# Mutating an antibody Fv against a bacterial DUF2442 protein

Target, a bacterial DUF2442 domain-containing protein: MVNVISAEPFGDYRLRIQLSDGRKGLFDVSPYLDKGIFHELREPNYFRRVTVAFGGVAWPHEQDFSVSVLYVIRQDKRRRK

Starting Fv: VH: QVQLVQSGAEVKKPGSSVKVSCKASGGNFNQGTYSWVRQAPGQGLEWMGSIIPEFDEINYAQKFQGRVTITADESTSTAYMELSSLRSEDTAVYYCARQDGDYIIHWGQGTLVTVSS VL: DIQMTQSPSSVSASVGDRVTITCRASQGILASLNWYQQKPGKAPKLLIYAASSLASGVPSRFSGSGSGTDFTLTISSLQPEDFATYYCQQGRTLTTFGQGTKVEIK

Computed backbone of the complex, before any changes:
């Protein structure tokens, strides 16, 4: 089972994600910022409170992304195969 | 702690090119964003472009598109900026800088490039 | 490119004065706005990131505010070491610096 093992703010509403199978990539949260509870993520101090939770990522007020959503992240060039 | 050391000052003739190097030490080279920012004498800061080596993402300011080439060599932890077709108004101090995403934390010492006939 | 406009271009102030510098973006940048201090002959230094977050080691007399298009850097009580040029920088779309504000001590 593939899980998120790290998630870090990368600036401009992006997260640097590392998966348990060794994949790494950038996930852009900005397309979600106008959608429901994700609007709160616009505030930078809140955005930075992301944690790894339940195999994906989450924020304190229950915004989350499952690993399957994060699976489409842009891969680093060494992981293209 | 990240440190950035740039190549030495250069004097160039109009029409030539210059390539400035920026060697990073400390931290993981691939995980940073490396920007090039120049400052002409008595002028402000001007962003030229950036590279994210981990993802091979390269972006240029529109003003420099076509004249600037930014590259990185992961094996030597070194970023490069090459500016071609030099003219006198390109005389400036050229900084490399490492960003954590959208803000710049670490700056190189600067490289003076003088373009004179 | 997003244009960043600072005001004023320069300010002359006394030690202890409150100094306010503004920065306006040509389009919305949320809170992706940073402030830098540069002293003559030196590389710039980060003061404020994400519009209002104080960088490590920066004195608390520096503060930042704003979101969207209008941003402010405030020095609550100017000190002799605050003689410098200050730049705003947006990080929402590529990178753009403001033209700078020179703070001179009387």
């Amino acid at each position: 089972m593939v899980n998120v093992i790290s998630a870090e703010p990368f600036g401009d509403y992006r997260l640097r994600i590392q998966l348990s199978d060794g994949r790494k990539g950038l996930f852009d949260v900005s397309p979600y910022l106008d959608k429901g509870i994700f609007h709160e993520l616009r505030e930078p101090n809140y955005f930075r409170r992301v944690t790894v939770a339940f195999g994906g990522v989450a924020w304190p007020h229950e915004q989350d992304f499952s690993v399957s959503v994060l699976y489409v992240i842009r891969q680093d060039k060494r992981r293209r195969k | 702690q990240v440190q950035l050391v740039q190549s030495g000052a250069e004097v160039k003739k109009p029409g030539s090119s210059v390539k400035v190097s920026c060697k990073a030490s400390g931290g993981n080279f691939n995980q940073g964003t490396y920007s090039w920012v120049r400052q002409a004498p008595g002028q402000g800061l001007e962003w030229m472009g950036s590279i994210i080596p981990e993802f091979d993402e390269i972006n240029y300011a529109q003003k420099f598109q076509g004249r600037v080439t930014i590259t990185a060599d992961e094996s030597t932890s070194t970023a490069y900026m090459e500016l071609s077709s030099l003219r006198s108004e390109d005389t400036a101090v050229y900084y490399c800088a490492r960003q954590d995403g959208d803000y710049i934390i670490h700056w190189g010492q600067g490289t003076l490039v003088t373009v004179s006939s | 490119d997003i244009q960043m406009t600072q005001s004023p271009s320069s300010v002359s102030a006394s030690v202890g004065d409150r100094v306010t510098i503004t920065c306006r973006a040509s389009q919305g940048i949320l809170a992706s706005l940073n402030w830098y201090q540069q002293k003559p002959g030196k590389a710039p230094k980060l003061l404020i990131y994400a519009a209002s977050s104080l960088a490590s080691g920066v004195p608390s007399r520096f503060s930042g505010s704003g979101s969207g298009t209008d941003f402010t850097l405030t020095i609550s009580s100017l000190q002799p070491e605050d003689f410098a040029t200050y730049y705003c920088q947006q990080g929402r779309t590529l990178t753009t610096f403001g033209q700078g504000t020179k703070v001179e001590i009387k």

H: and L: mark the binder's heavy and light chains, numbered sequentially; unprefixed residues are the target's. All structures and outcomes here are computed, not measured.

Initially, CDR-H2 meets a largely basic patch: H:Glu54 pairs with Arg16, H:Glu57 with Arg74, and H:Phe55 lies against Gly25, Leu26, Gln75 and Asp76. H:Ile52 and H:Gly101 contact Phe10, while the light chain covers Asp12, Tyr13 and Pro44. The starting Fv is the first running best.

## H:p.Gly101Ser/L:p.Ala31Met/L:p.Ser32Arg

Q: Does this mutant sacrifice predicted binding strength?

A: Yes, heavily, and no reliable pose emerges. Previously H:Gly101 hydrogen-bonded to Phe10 through the backbone, L:Ala31 rested on Pro44, and L:Ser32 grazed Asp12 and Tyr13. All three grow, so crowding is plausible.

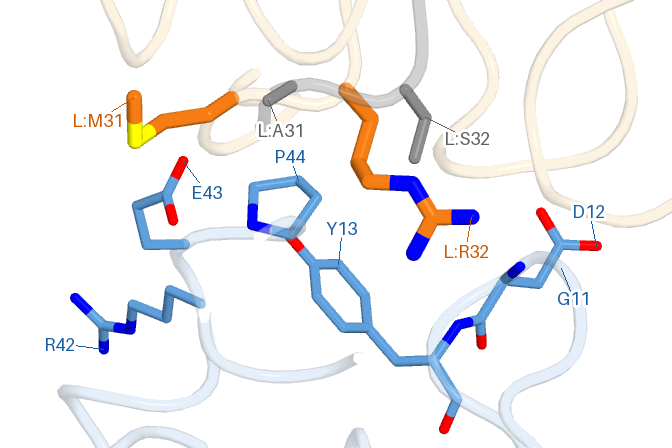
L:p.Ser32Arg/L:p.Ala31Met near Asp12, Tyr13 and Pro44, with old side chains gray, new ones orange and target residues blue. The close-ups each come from a single predicted structure, whose polar contacts are dashed; the text follows the consensus of the predictions, so the two can differ.

## H:p.Gln99Lys/L:p.Gly91Ser/L:p.Arg92Leu

Q: Where does this mutant land relative to the running best?

A: Above it in the predictions, so it takes over. L:Leu92 gives up arginine's salt bridge to Asp12, but H:Lys99 in CDR-H3 supplies another, despite nearby Arg14, and L:Ser91 adds a hydrogen bond to Asp12. H:Asp102 also pairs with Arg48. Better partnering of these charges may explain the joint gain.

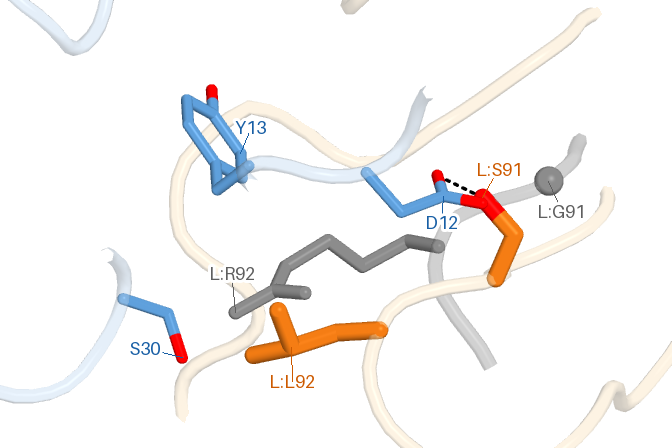
L:p.Arg92Leu/L:p.Gly91Ser beside Asp12, Tyr13 and Ser30.

## H:p.Phe55Asp/L:p.Ser91Tyr/L:p.Leu94Tyr

Q: Would I regret ordering this mutant, binding-wise?

A: Probably; predicted binding falls sharply, with no trustworthy pose. A small, charged aspartate is unlikely to replace the H:Phe55 ring against Phe10, Arg16 and Lys24–Leu26. Tyrosine may also be too large where L:Ser91 bonded to Asp12. L:Leu94 had no lasting contact.

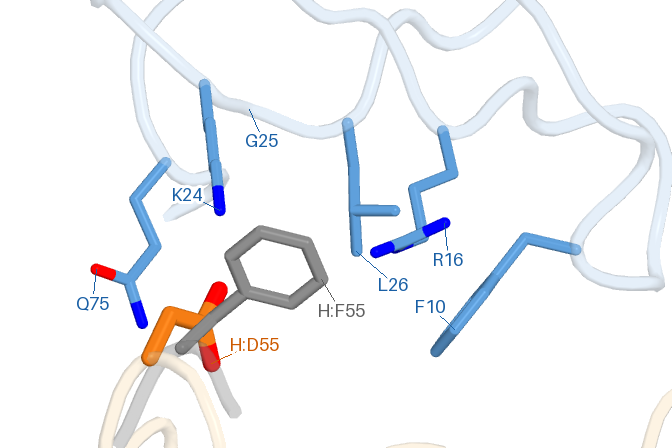
H:p.Phe55Asp laid onto the earlier design's pose, near Phe10, Arg16 and Leu26.

## H:p.Ile52Pro/H:p.Ile58Phe/L:p.Leu92Phe

Q: Does this mutant improve modelled complementarity?

A: No, predicted binding worsens greatly. H:Pro52 still meets Phe10, H:58 remains out of contact, and L:Phe92 only brushes Ser30. The pose shifts, and L:Leu30 and L:Ala31 lose Tyr13. Proline's constrained backbone might reshape CDR-H2.

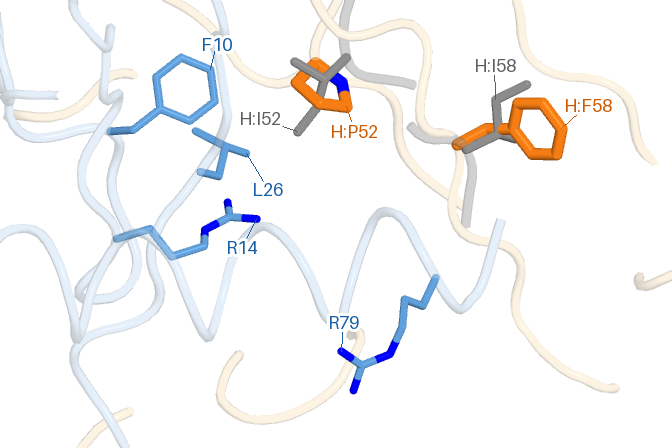
H:p.Ile52Pro/H:p.Ile58Phe with Phe10, Arg14 and Leu26.

## L:p.Ser32Thr/L:p.Leu94Trp

Q: Is predicted binding strength sacrificed here?

A: Yes, it drops. L:Thr32 packs against Tyr13, which serine only grazed, while L:94 still has no steady partner. H:Asp102 leaves Arg48 and approaches Asp12, trading an opposite charge for a like one, which may outweigh the extra packing.

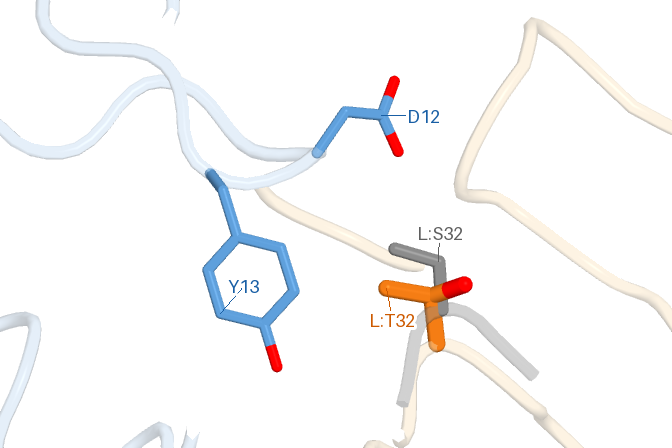
L:p.Ser32Thr beside Asp12 and Tyr13.

## H:p.Glu54Ser/L:p.Ser32Thr/L:p.Ser53His

Q: How does this mutant rank against the running best?

A: Far below it in predicted binding. H:Ser54 loses glutamate's salt bridge and packing with Arg16, a likely cost. L:Thr32 again meets Tyr13, but L:Ala31 loses its backbone bond there. New contacts from L:His53 to Glu43 and Pro44 do not rescue the mutant.

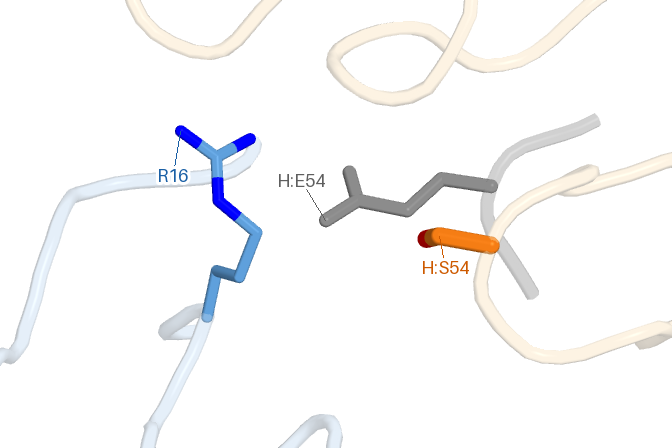
H:p.Glu54Ser with Arg16.

## H:p.Glu57Val/H:p.Ile58Tyr/L:p.Leu94Glu

Q: Is this an order I'd regret?

A: Not really; predicted binding is about unchanged, and the running best stays. H:Val57 drops faint contacts with Arg14 and Leu26. H:Tyr58 newly reaches Arg80 and the Lys81 backbone, and L:Glu94 brushes Arg78. These contacts near the target's C-terminus bring no net benefit.

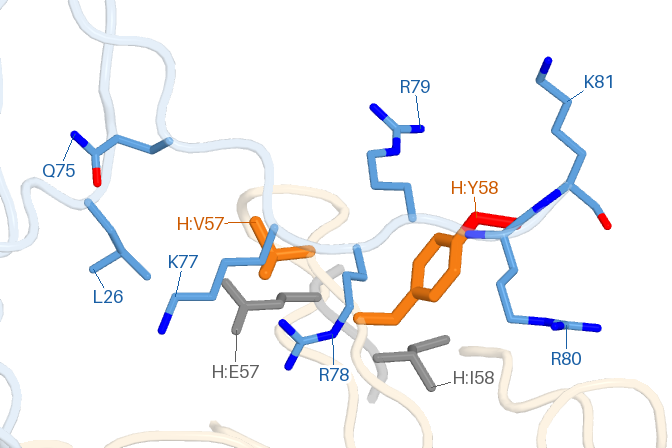
H:p.Glu57Val/H:p.Ile58Tyr near Leu26, Arg80 and Lys81.

## L:p.Ser32Thr/L:p.Ser53Ala

Q: Does this pair improve the predicted fit?

A: No, modelled binding worsens. L:Ala53 gains only a light touch on Pro44. L:Thr32 packs against Tyr13, but L:Leu30 and L:Ala31 lose that residue. Threonine's extra methyl may disturb how CDR-L1 sits.

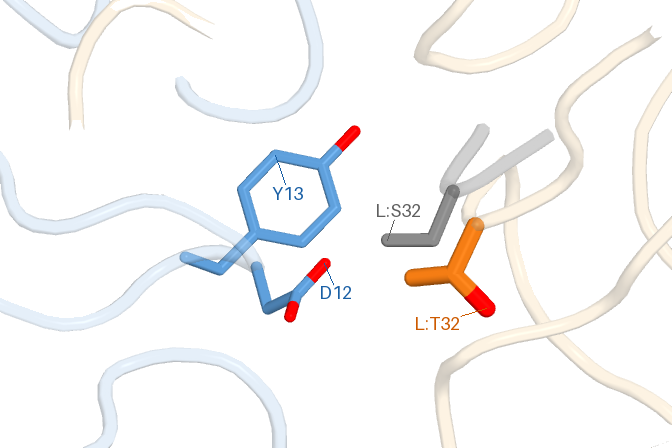
L:p.Ser32Thr next to Asp12 and Tyr13.

## H:p.Ile58Pro/L:p.Ser32Ile

Q: Does this mutant give up predicted strength?

A: Yes, it weakens. H:58 stays clear of the target, while L:Ile32 presses against Asp12 and Tyr13. The pose moves, and L:Leu30 and L:Ala31 again lose Tyr13. Extra bulk at L:32 seems costly, though the proline could contribute.

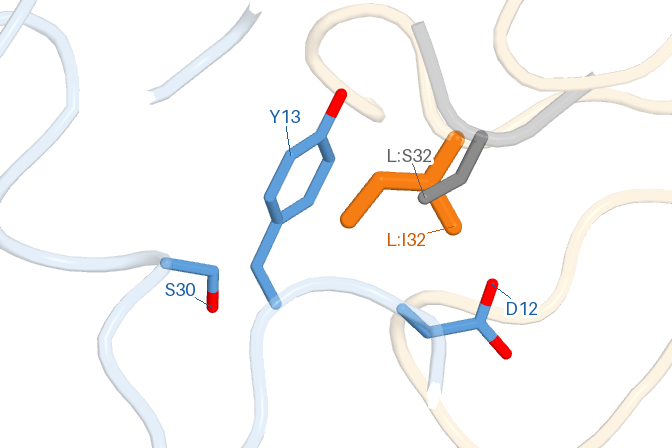
L:p.Ser32Ile with Asp12, Tyr13 and Ser30.

## H:p.Asp56Arg/H:p.Ile58Asn/L:p.Ser32Arg

Q: Where does this mutant stand beside the running best?

A: Far below it, with no dependable pose predicted. Neither heavy-chain position had a steady contact, but H:Arg56 reverses a charge in a loop facing basic residues. L:Arg32 could attract Asp12, yet may not fit in serine's place.

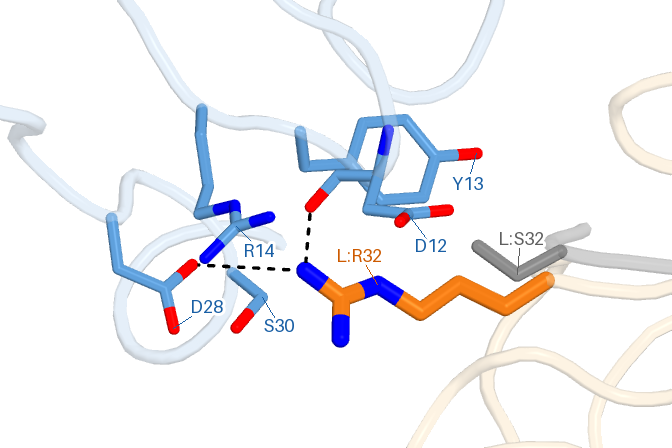
L:p.Ser32Arg near Asp12, Tyr13 and Arg14.

## H:p.Asn59Arg/L:p.Ser32Thr/L:p.Ser91Lys

Q: Would ordering this mutant be a mistake?

A: Probably; expected binding is much worse. L:Lys91 replaces serine's hydrogen bond to Asp12 with a salt bridge, and L:Thr32 meets Tyr13. However, H:59, previously without a partner, now puts positive charge near Arg14, and H:Asp102 loses Arg48. One new salt bridge need not improve the whole interface.

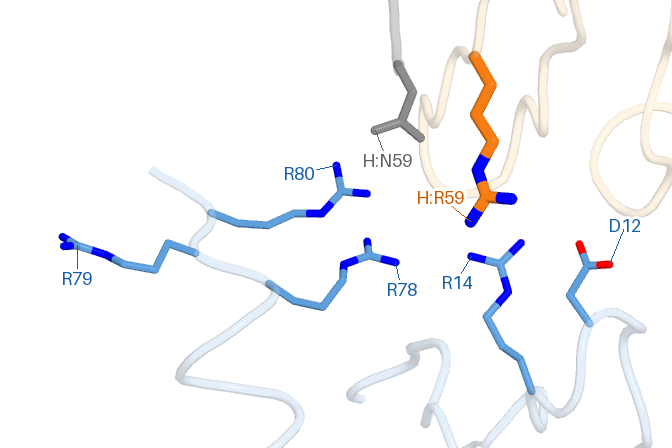
H:p.Asn59Arg with Asp12, Arg14 and Arg78–Arg80.

## H:p.Gly32Ala/H:p.Ile52Val/H:p.Tyr103Lys

Q: Does this mutant complement the target better?

A: Yes, predicted binding improves, making it the running best. H:Ala32 in CDR-H1 newly brushes Phe10, and the smaller H:Val52 keeps its packing there. H:Lys103 abandons tyrosine's contacts with Gly11 and Asp12 and lies against Arg48 despite their like charges. H:Gln31, H:Asp102 and L:Ser32 gain packing on Arg16, Pro9 and Asp12, respectively. The binder may seat better overall, but no single mutation can take credit.

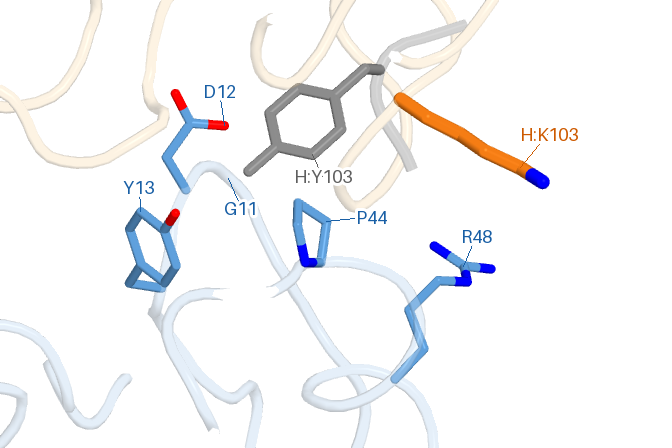
H:p.Tyr103Lys among Gly11, Asp12 and Arg48.

## L:p.Ile29Val/L:p.Thr95Ser

Q: Does this pair cost predicted binding strength?

A: No, it improves, and this mutant becomes the running best. Neither position steadily contacts the target before or after. L:Leu92 gains packing on Tyr13, while L:Ser91 loses its bond to Asp12. The contacts do not clearly explain the gain; trimming these side chains may let CDR-L1 and CDR-L3 settle.

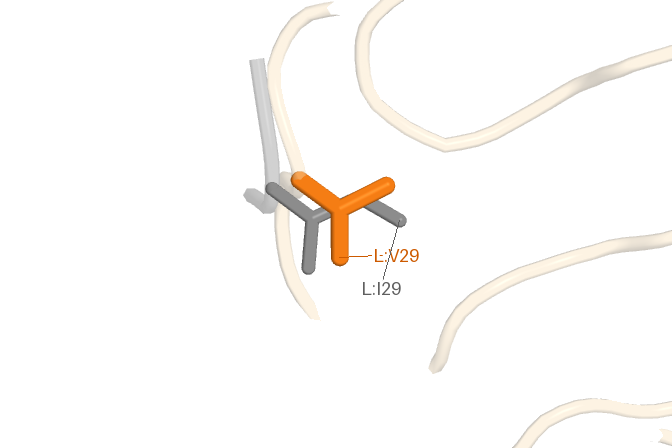
L:p.Ile29Val, with no target residue close enough to draw.

## H:p.Phe55Leu/L:p.Ala31Leu

Q: Where does this pair fall relative to the running best?

A: Far below it in the predictions, with no credible pose. H:Phe55 covered Arg16, Lys24–Leu26, Gln75 and Asp76; leucine is hydrophobic but lacks that broad, flat face. L:Leu31 may also crowd Pro44, where alanine packed while its backbone bonded to Tyr13.

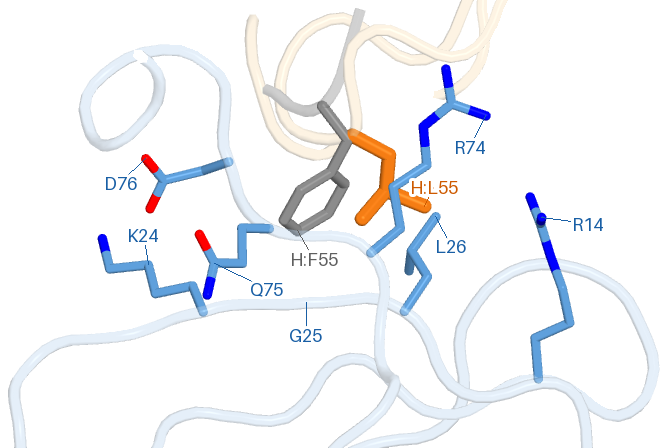
H:p.Phe55Leu laid onto the earlier design's pose, near Lys24, Leu26 and Gln75.

## H:p.Glu54Tyr/L:p.Ser53Ile

Q: Would I be sorry to have ordered this mutant?

A: Probably; predicted binding declines steeply. H:Tyr54 packs against Lys24 and Asp76 and hydrogen-bonds to the latter, easing a like-charge encounter. But the Arg16 salt bridge and Lys77 backbone bond disappear, and they apparently matter more. L:Ile53 only skims Pro44 and Asn45; serine already skimmed Asn45.

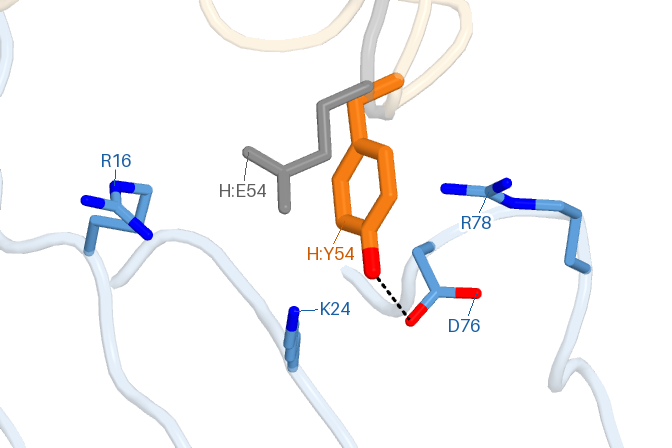
H:p.Glu54Tyr near Arg16, Lys24 and Asp76.

## H:p.Phe55Tyr/H:p.Asp102Asn/L:p.Ala31Gly

Q: Does modelled complementarity improve here?

A: No, predicted binding is far worse. H:Tyr55 hydrogen-bonds to Arg16 but no longer covers Lys24 or Gln75. Neutral H:Asn102 loses the Arg48 salt bridge, and L:Gly31 keeps the Tyr13 bond but loses Pro44. These modest-looking mutations each remove contacts, so any could contribute.

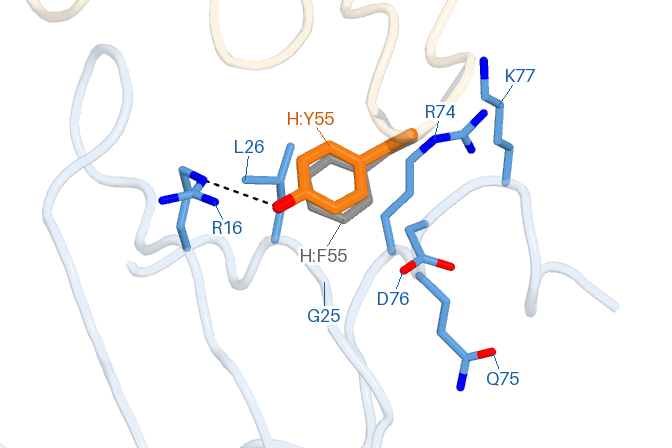
H:p.Phe55Tyr among Arg16, Gly25, Leu26 and Asp76.

## H:p.Glu54Tyr/H:p.Asp56Phe/L:p.Ala50Trp

Q: Does this mutant sacrifice expected strength?

A: Yes, a great deal. H:Tyr54 trades the Arg16 salt bridge for contact with Lys24, and H:Phe56 loses aspartate's contacts with Arg74 and Lys77. L:Trp50 extends beyond Pro44 to Asp12, Phe47 and Arg48, but that apparently cannot offset removing two acidic residues facing a basic surface.

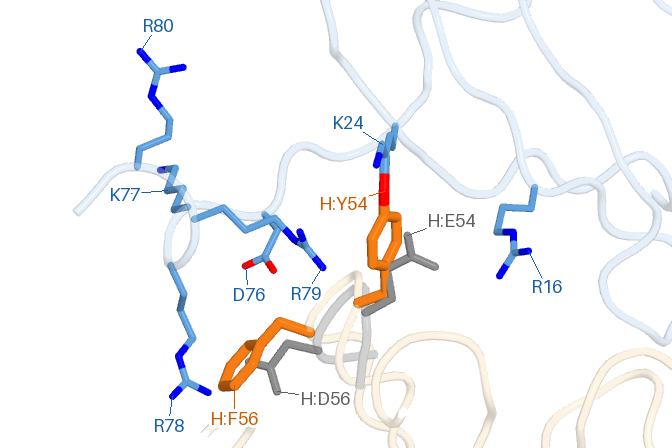
H:p.Glu54Tyr/H:p.Asp56Phe near Arg16, Lys24 and Lys77.

## The overall best design

The best design carries H:p.Gly32Ala/H:p.Ile52Val/H:p.Gln99Lys/H:p.Tyr103Lys and L:p.Ile29Val/L:p.Gly91Ser/L:p.Arg92Leu/L:p.Thr95Ser. It is predicted to bind far better than the start, with a confidently modelled interface.

Final Fv: VH: QVQLVQSGAEVKKPGSSVKVSCKASGGNFNQATYSWVRQAPGQGLEWMGSIVPEFDEINYAQKFQGRVTITADESTSTAYMELSSLRSEDTAVYYCARKDGDKIIHWGQGTLVTVSS VL: DIQMTQSPSSVSASVGDRVTITCRASQGVLASLNWYQQKPGKAPKLLIYAASSLASGVPSRFSGSGSGTDFTLTISSLQPEDFATYYCQQSLTLSTFGQGTKVEIK

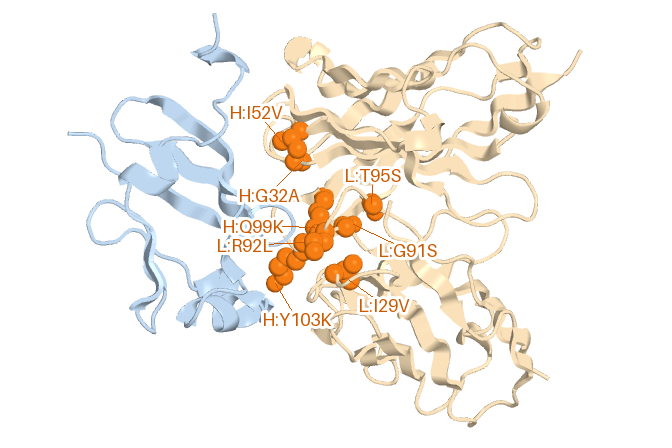
The final complex, with the target pale blue, the binder pale orange and side chains differing from the start as orange spheres.

## What this target wants

Because mutations came in groups, preferences at single positions are inferences. The predictions favor an acidic CDR-H2, especially H:Glu54 against Arg16, with phenylalanine at H:55 lying across Lys24–Leu26. They favor H:Lys99 paired with Asp12, H:Asp102 paired with Arg48, and H:Gly101 in backbone contact with Gly11.

Around Phe10, they favor compact hydrophobic residues, H:Ala32 and H:Val52. Around Asp12, Tyr13 and Pro44, they favor small L:Ala31 and L:Ser32, with leucines at L:30 and L:92 packing against Tyr13.

Mutants that enlarge L:31, L:32 or L:Ser91, replace H:Glu54 or H:Phe55, or add arginine or proline to CDR-H2 are all predicted to bind worse. Extra contacts are best avoided when they come at the expense of the existing salt bridges and backbone hydrogen bonds.